The binder covers a patch of a Virgibacillus thioredoxin family protein where a helix lies beside the edge of a β-sheet. Exposed backbone and hydrophobic side chains occupy the middle, with charged residues and loops around the rim. The binder is a 123-residue nanobody, numbered sequentially along its chain. All structures and binding effects here are computed estimates that only experiments could confirm.

Target sequence: MIHITFYTKAKCSLCDEALSLVELLINDYSCTLEIRDIYSNEEWLEKYHLSIPVISVDGIELNCEQISFESLDATFREAQKKHKA

Starting nanobody: QVQLVESGGGLVQAGGSLRLSCAASGRTDSIKMMGWFRQAPGKERESVAAIGRKGNIIHYADSVKGRFTISRDNSKNTVYLQMNSLKPEDTAVYYCAAQNRLGPLYPEYVDYWGQGTQVTVSS

Modelled complex:
């Protein structure tokens, strides 16, 4: 099962758009999604505040400049491949 | 129109457990997130946990992670909060909330609120 973590904050349109893409794609995979608000944890805020939205797919991170439908789909396919191997 | 009805609150000793339930009825098709807030006396209402419609999208506050588990029963349109290892600081009114938008539960985006159920944890 693929473990996905999505880092976001309130009032972030890029975050909302990215999460909508994730929602579309995760239905095709066996996965769980944990949502983390970076303002609820000092470590997350320090690490991610300049790069949100950030998605971690089994530890492989994509930041706001890297997230697209194509990059997400490719990342999910690679993660699924590792679980089947 | 959506109605949310909480149950399961009560008095429990520290270290104990409670399970809260929230049954949703009415026009629930547009709801994307459901979950729980809590408000202690003199404090601001805070998000506790949230779960997406299919159950594979989840959020927990750091203060409850590892102790509380949110789940849902698709057949009953009901969300549960299993609260283990309860502490006096968990004492609050717990509110069920539903939101038509995907993402963390934020008070200003919550579309429907329950009336709340009291949880009291004695030392």
């Amino acid at each position: 099962m693929i473990h996905i973590t999505f880092y976001t904050k309130a009032k972030c349109s890029l975050c909302d758009e990215a999460l909508s893409l994730v929602e579309l794609l995760i239905n095709d995979y066996s996965c769980t999604l944990e949502i983390r608000d970076i303002y609820s944890n000092e470590e997350w805020l320090e690490k991610y505040h300049l790069s949100i939205p950030v998605i971690s797919v089994d530890g492989i991170e994509l930041n706001c400049e890297q997230i697209s439908f194509e990059s997400l789909d490719a990342t999910f396919r690679e993660a699924q491949k590792k679980h089947k191997a | 129109q959506v109605q949310l009805v909480e149950s399961g609150g009560g008095l429990v000793q520290a270290g104990g457990s409670l399970r809260l339930s929230c049954a949703a009825s009415g026009r629930t098709d547009s709801i994307k997130m459901m979950g729980w807030f809590r408000q202690a006396p003199g404090k601001e209402r805070e998000s506790v946990a949230a779960i997406g419609r299919k159950g594979n999208i989840i959020h927990y506050a750091d203060s409850v992670k590892g102790r509380f588990t949110i789940s849902r029963d698709n057949s009953k349109n009901t969300v549960y909060l299993q609260m283990n290892s309860l502490k006096p600081e968990d004492t609050a009114v717990y509110y069920c909330a539903a939101q038509n938008r995907l993402g963390p539960l934020y008070p200003e985006y919550v579309d429907y609120w329950g009336q709340g159920t009291q949880v009291t944890v004695s030392s």

At the start, the binder's CDR2 runs along the target strand carrying L33 and I35, while CDR3 reaches from the helix at D16, L19 and E23 across to the A10 loop and D37. Each round tests one substitution in the template, meaning the best design so far.

Round 1 makes I57F in CDR2, and the variant underperforms the template in silico. The binder's I57 nestles against the target's I26, L33 and I35, where helix meets strand. With phenylalanine the model finds no reliable placement for the binder, suggesting that this hydrophobic niche poorly accommodates a broad, rigid ring.

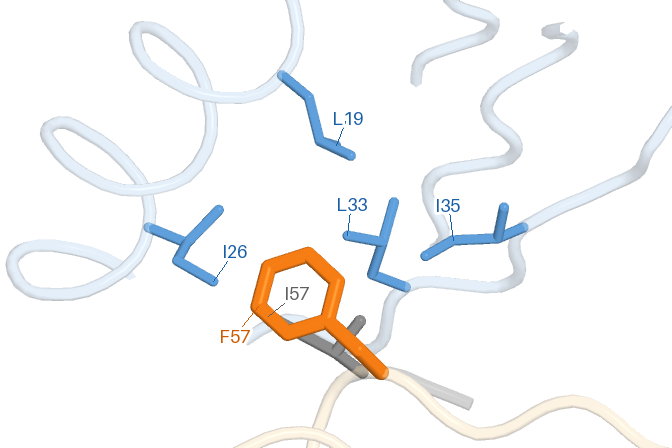
I57F beside target L19, I26, L33 and I35, with the old side chain in gray, the new one in orange and target residues in blue. Dashes in these pictures mark polar contacts in a single prediction; a bond that most other predictions lack is treated as absent in the text.

In round 2, I58T in CDR2 gives a better predicted binder. Both residues form backbone hydrogen bonds with the target's L33 and I35. Threonine keeps the β-branching that suits a strand while being smaller and more polar. The contacts leave the gain unexplained, especially as the binder's K54 loses its hydrogen bond to target N27. T58 joins the template.

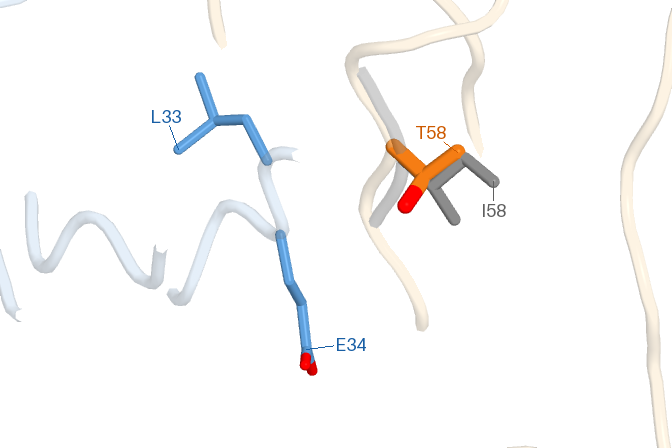
I58T with target L33 and E34.

Round 3 brings G103Y into CDR3, and predicted affinity falls sharply. The glycine only grazes the target's L19 and I35, and the tyrosine variant has no dependable modelled complex. There may be too little room for a ring, or the loop may need a backbone shape that glycine adopts easily.

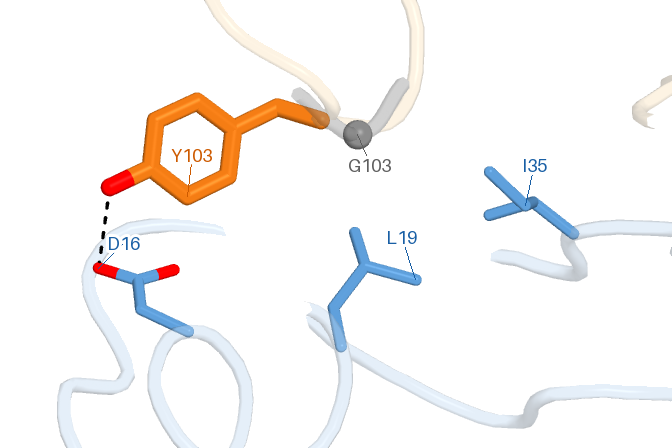
G103Y near target D16, L19 and I35.

With Y106I in CDR3, round 4 yields a design far less likely to bind, by the model. The tyrosine lies against the target's A10 and D37, hydrogen bonding to the A10 backbone and to D37. Isoleucine has neither the flat ring nor a polar tip, and the binder's position becomes uncertain.

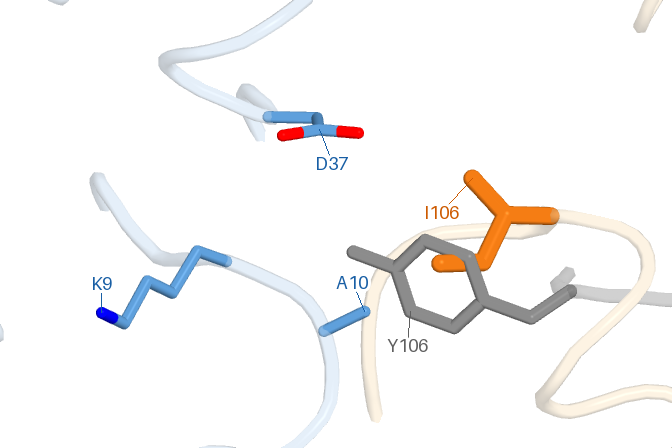
Y106I beside target K9, A10 and D37.

Predicted affinity falls with round 5's CDR3 substitution, R101S. Arginine forms a salt bridge with D16 on the target helix, whereas the short, neutral serine keeps no lasting contact with the target. Losing the charge pair probably explains the decline, even though the binder's K54 recovers its hydrogen bond to N27.

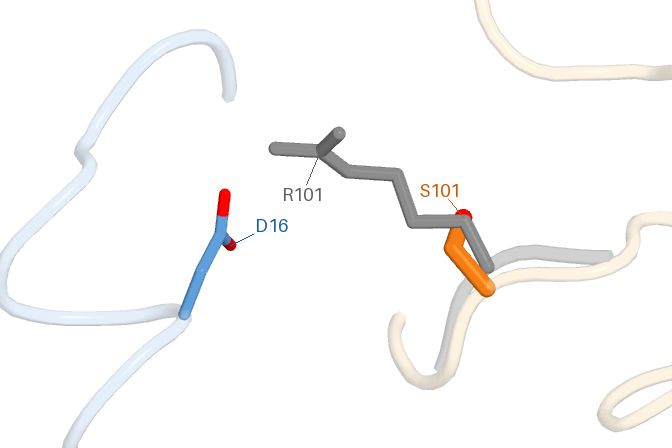
R101S with target D16.

Round 6 tries L102I in CDR3, which performs about the same as the template in silico. Either isomer rests against L19 and E23 on the target helix, and the variant adds a contact between the binder's K32, in CDR1, and E23. An aliphatic side chain of this size seems to serve wherever it branches. The template keeps leucine.

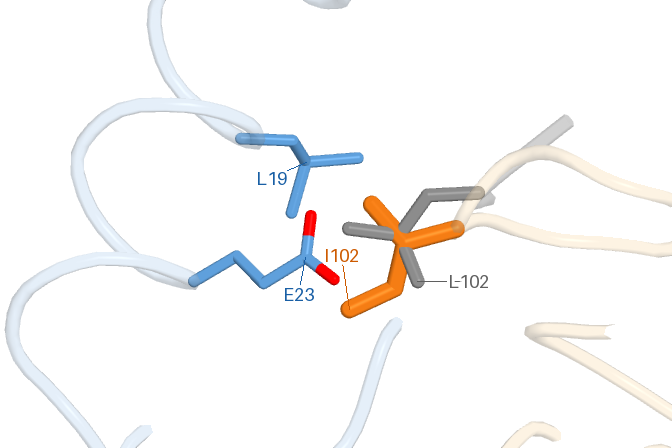
L102I against target L19 and E23.

Y106N, in round 7, makes a much poorer predicted binder. Asparagine can form hydrogen bonds, but is probably too short to reproduce tyrosine's links to the target's A10 and D37, and it offers little surface for packing. The model cannot settle on a bound arrangement.

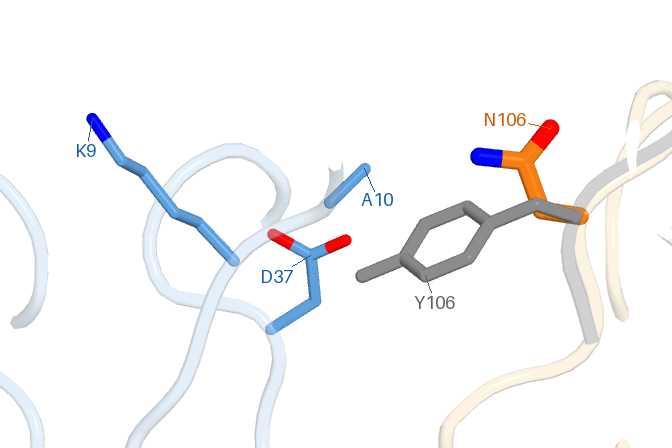
Y106N beside target K9, A10 and D37.

Round 8 introduces R101K, and the design outperforms the template in silico. Lysine preserves arginine's salt bridge to the target's D16. Together with the serine result, this suggests that a positive charge on a long side chain is what matters, although the contacts do not show why lysine is preferred. K101 is carried forward alongside T58.

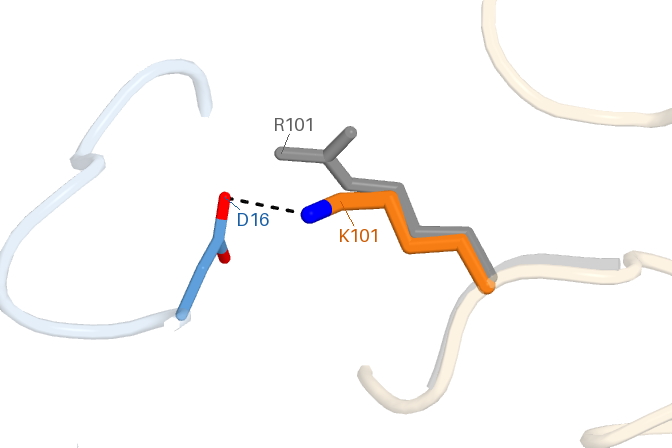
R101K with target D16.

In round 9, I57A sends predicted affinity steeply down. Of the target's I26, L33 and I35, alanine reaches only L33, probably leaving the hydrophobic niche underfilled. A new contact between the binder's Y106 and target K9 does not make up for it.

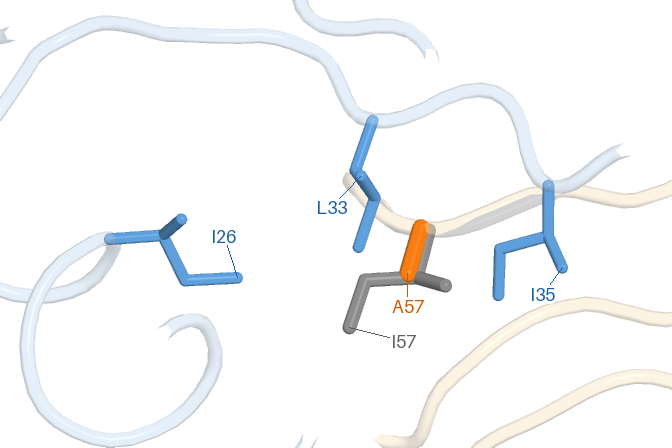
I57A with target I26, L33 and I35.

The CDR2 substitution H59K, in round 10, greatly underperforms in silico. Lysine touches the target's I35 as histidine does, but the binder's Y106 no longer lies against D37. A flexible, charged chain may be a poor replacement for a compact ring beside hydrophobic I35, and may disturb the neighboring CDR3 contact.

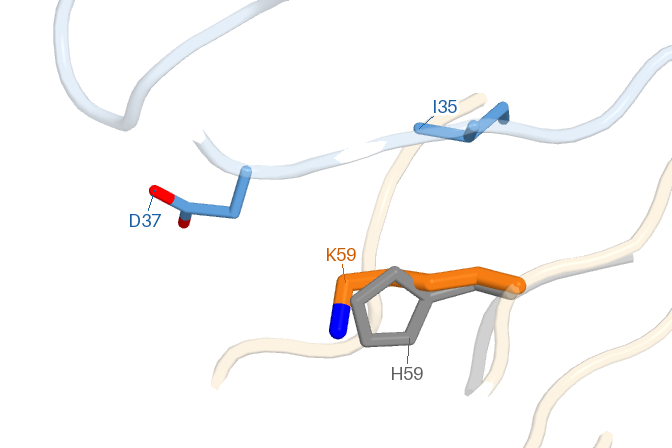
H59K near target I35 and D37.

Round 11 places P104G in CDR3, leaving the design less likely to bind, by the model. Proline sits against T8 and I35 on the target's sheet, while glycine merely brushes I35. The decline could reflect lost packing, a floppier loop, or both.

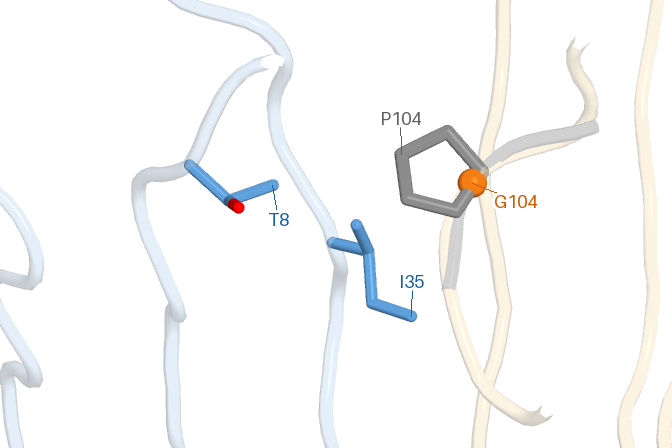
P104G above target T8 and I35.

Predicted affinity drops heavily in round 12, with Y106R. Arginine stays against the target's A10 and forms a salt bridge with D37, but lacks tyrosine's hydrogen bond to the A10 backbone. Pairing with the nearby acid appears insufficient to replace a rigid ring with a well-placed hydroxyl.

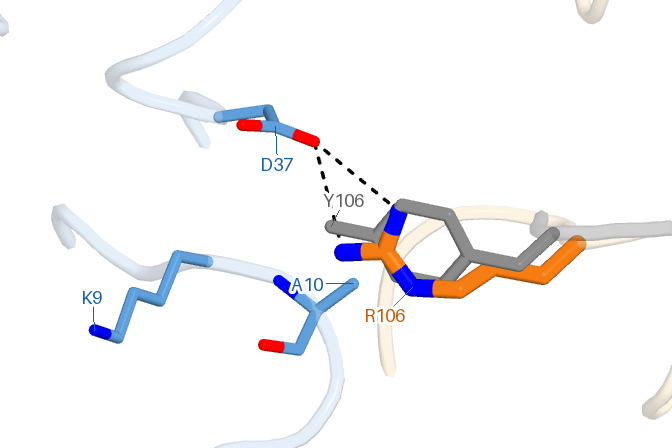
Y106R beside target K9, A10 and D37.

Round 13 tests L102F, a far poorer predicted binder than the template. Phenylalanine still meets the target's L19 and E23, and the binder's N56 gains a hydrogen bond to the backbone of target C31. However, the binder's Y106 loses its packing against D37, and its Y109 loses a hydrogen bond to the backbone of target K11. Since isoleucine is tolerated here, the ring's bulk plausibly shifts CDR3 and disrupts contacts farther along the loop.

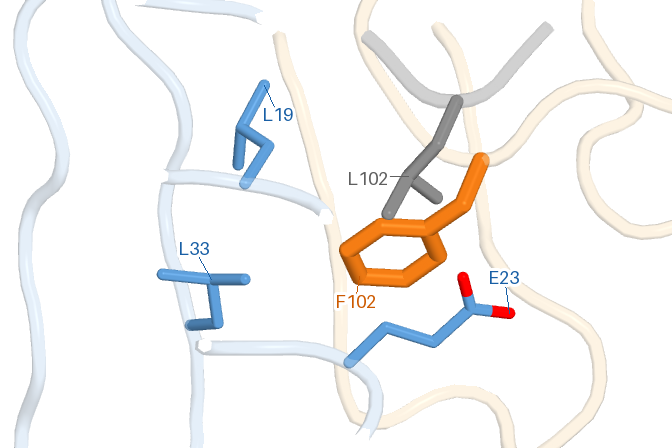
L102F with target L19, E23 and L33.

For round 14 the substitution is Y106D, and it underperforms in silico. Aspartate gives up tyrosine's hydrogen bonds and keeps only a faint contact with the target's A10, while the bond from binder Y109 to K11 disappears. A short acid seems ill suited to a site beside D37, though the contacts do not explain why it costs less than isoleucine, asparagine or arginine.

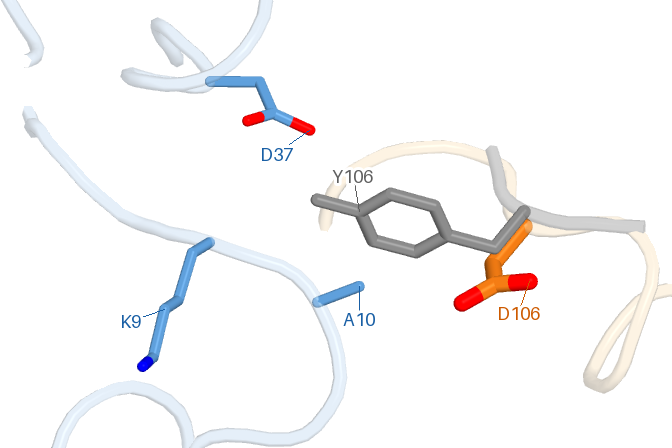
Y106D beside target K9, A10 and D37.

With I57V in round 15, the design is less likely to bind, by the model. Valine, one carbon shorter, holds on to the target's L33 and I35 but misses I26. Elsewhere the binder's K32 gains contact with E23, K101 settles against D16, and Y109 trades its hydrogen bond to K11 for one to D16. With alanine much worse and phenylalanine also disfavored, isoleucine appears to match the size of this niche.

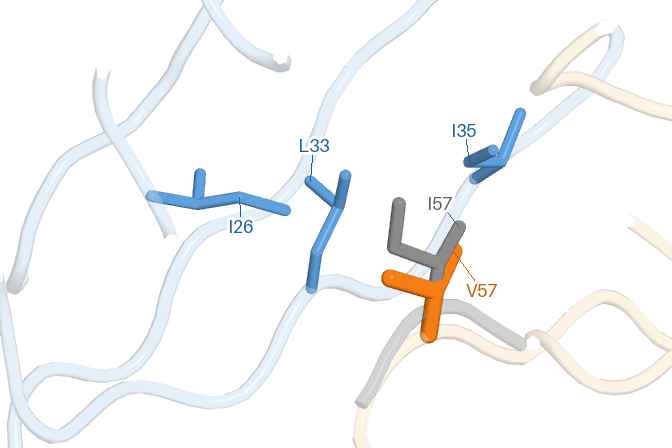
I57V with target I26, L33 and I35.

Round 16 makes P104I, and predicted affinity rises sharply. Isoleucine keeps proline's contacts with the target's T8 and I35 and extends to D37. Set against the glycine result, this suggests that covering the sheet matters more here than proline's rigidity. I104 enters the template.

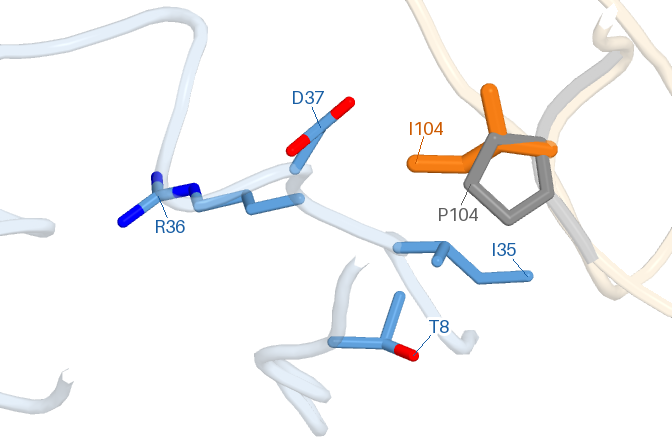
P104I above target T8, I35, R36 and D37.

The best design overall combines I58T, R101K and P104I. It is a far better predicted binder than the starting nanobody, and its interface is modelled with confidence.

Final nanobody: QVQLVESGGGLVQAGGSLRLSCAASGRTDSIKMMGWFRQAPGKERESVAAIGRKGNITHYADSVKGRFTISRDNSKNTVYLQMNSLKPEDTAVYYCAAQNKLGILYPEYVDYWGQGTQVTVSS

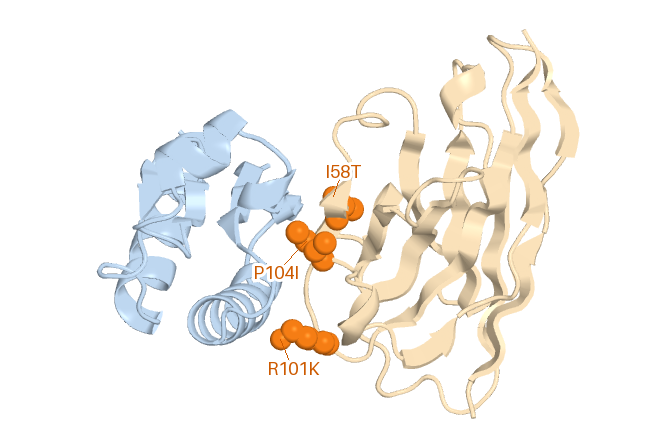
The whole final complex, with the target in pale blue, the binder in pale orange and side chains that differ from the start as orange spheres.

The predictions favor a binder that pairs its backbone with the target strand at L33 and I35, using positions 56 and 58, and fits the adjoining hydrophobic surface closely. In CDR2, that means isoleucine at 57 to span the target's I26, L33 and I35, threonine over isoleucine at 58, and histidine over lysine at 59. In CDR3, they favor a positive charge at 101 for D16, with lysine the best tried, leucine or isoleucine at 102 against the helix, and glycine retained at 103. Isoleucine at 104 covers T8, I35 and D37, and tyrosine at 106 links the A10 backbone with D37.

Around the rim, the final model shows salt bridges from binder K32 to target E23 and from binder K65 to target E34, and a hydrogen bond from binder D62 to target N41. K65 also sits near the like-charged target R36. None of these binder positions is varied, so their contributions remain untested.

The changes to avoid, by the model, are aromatic rings at 57, 102 or 103, smaller side chains at 57 or 104, loss of the charge at 101, lysine at 59, and every replacement tried for Y106.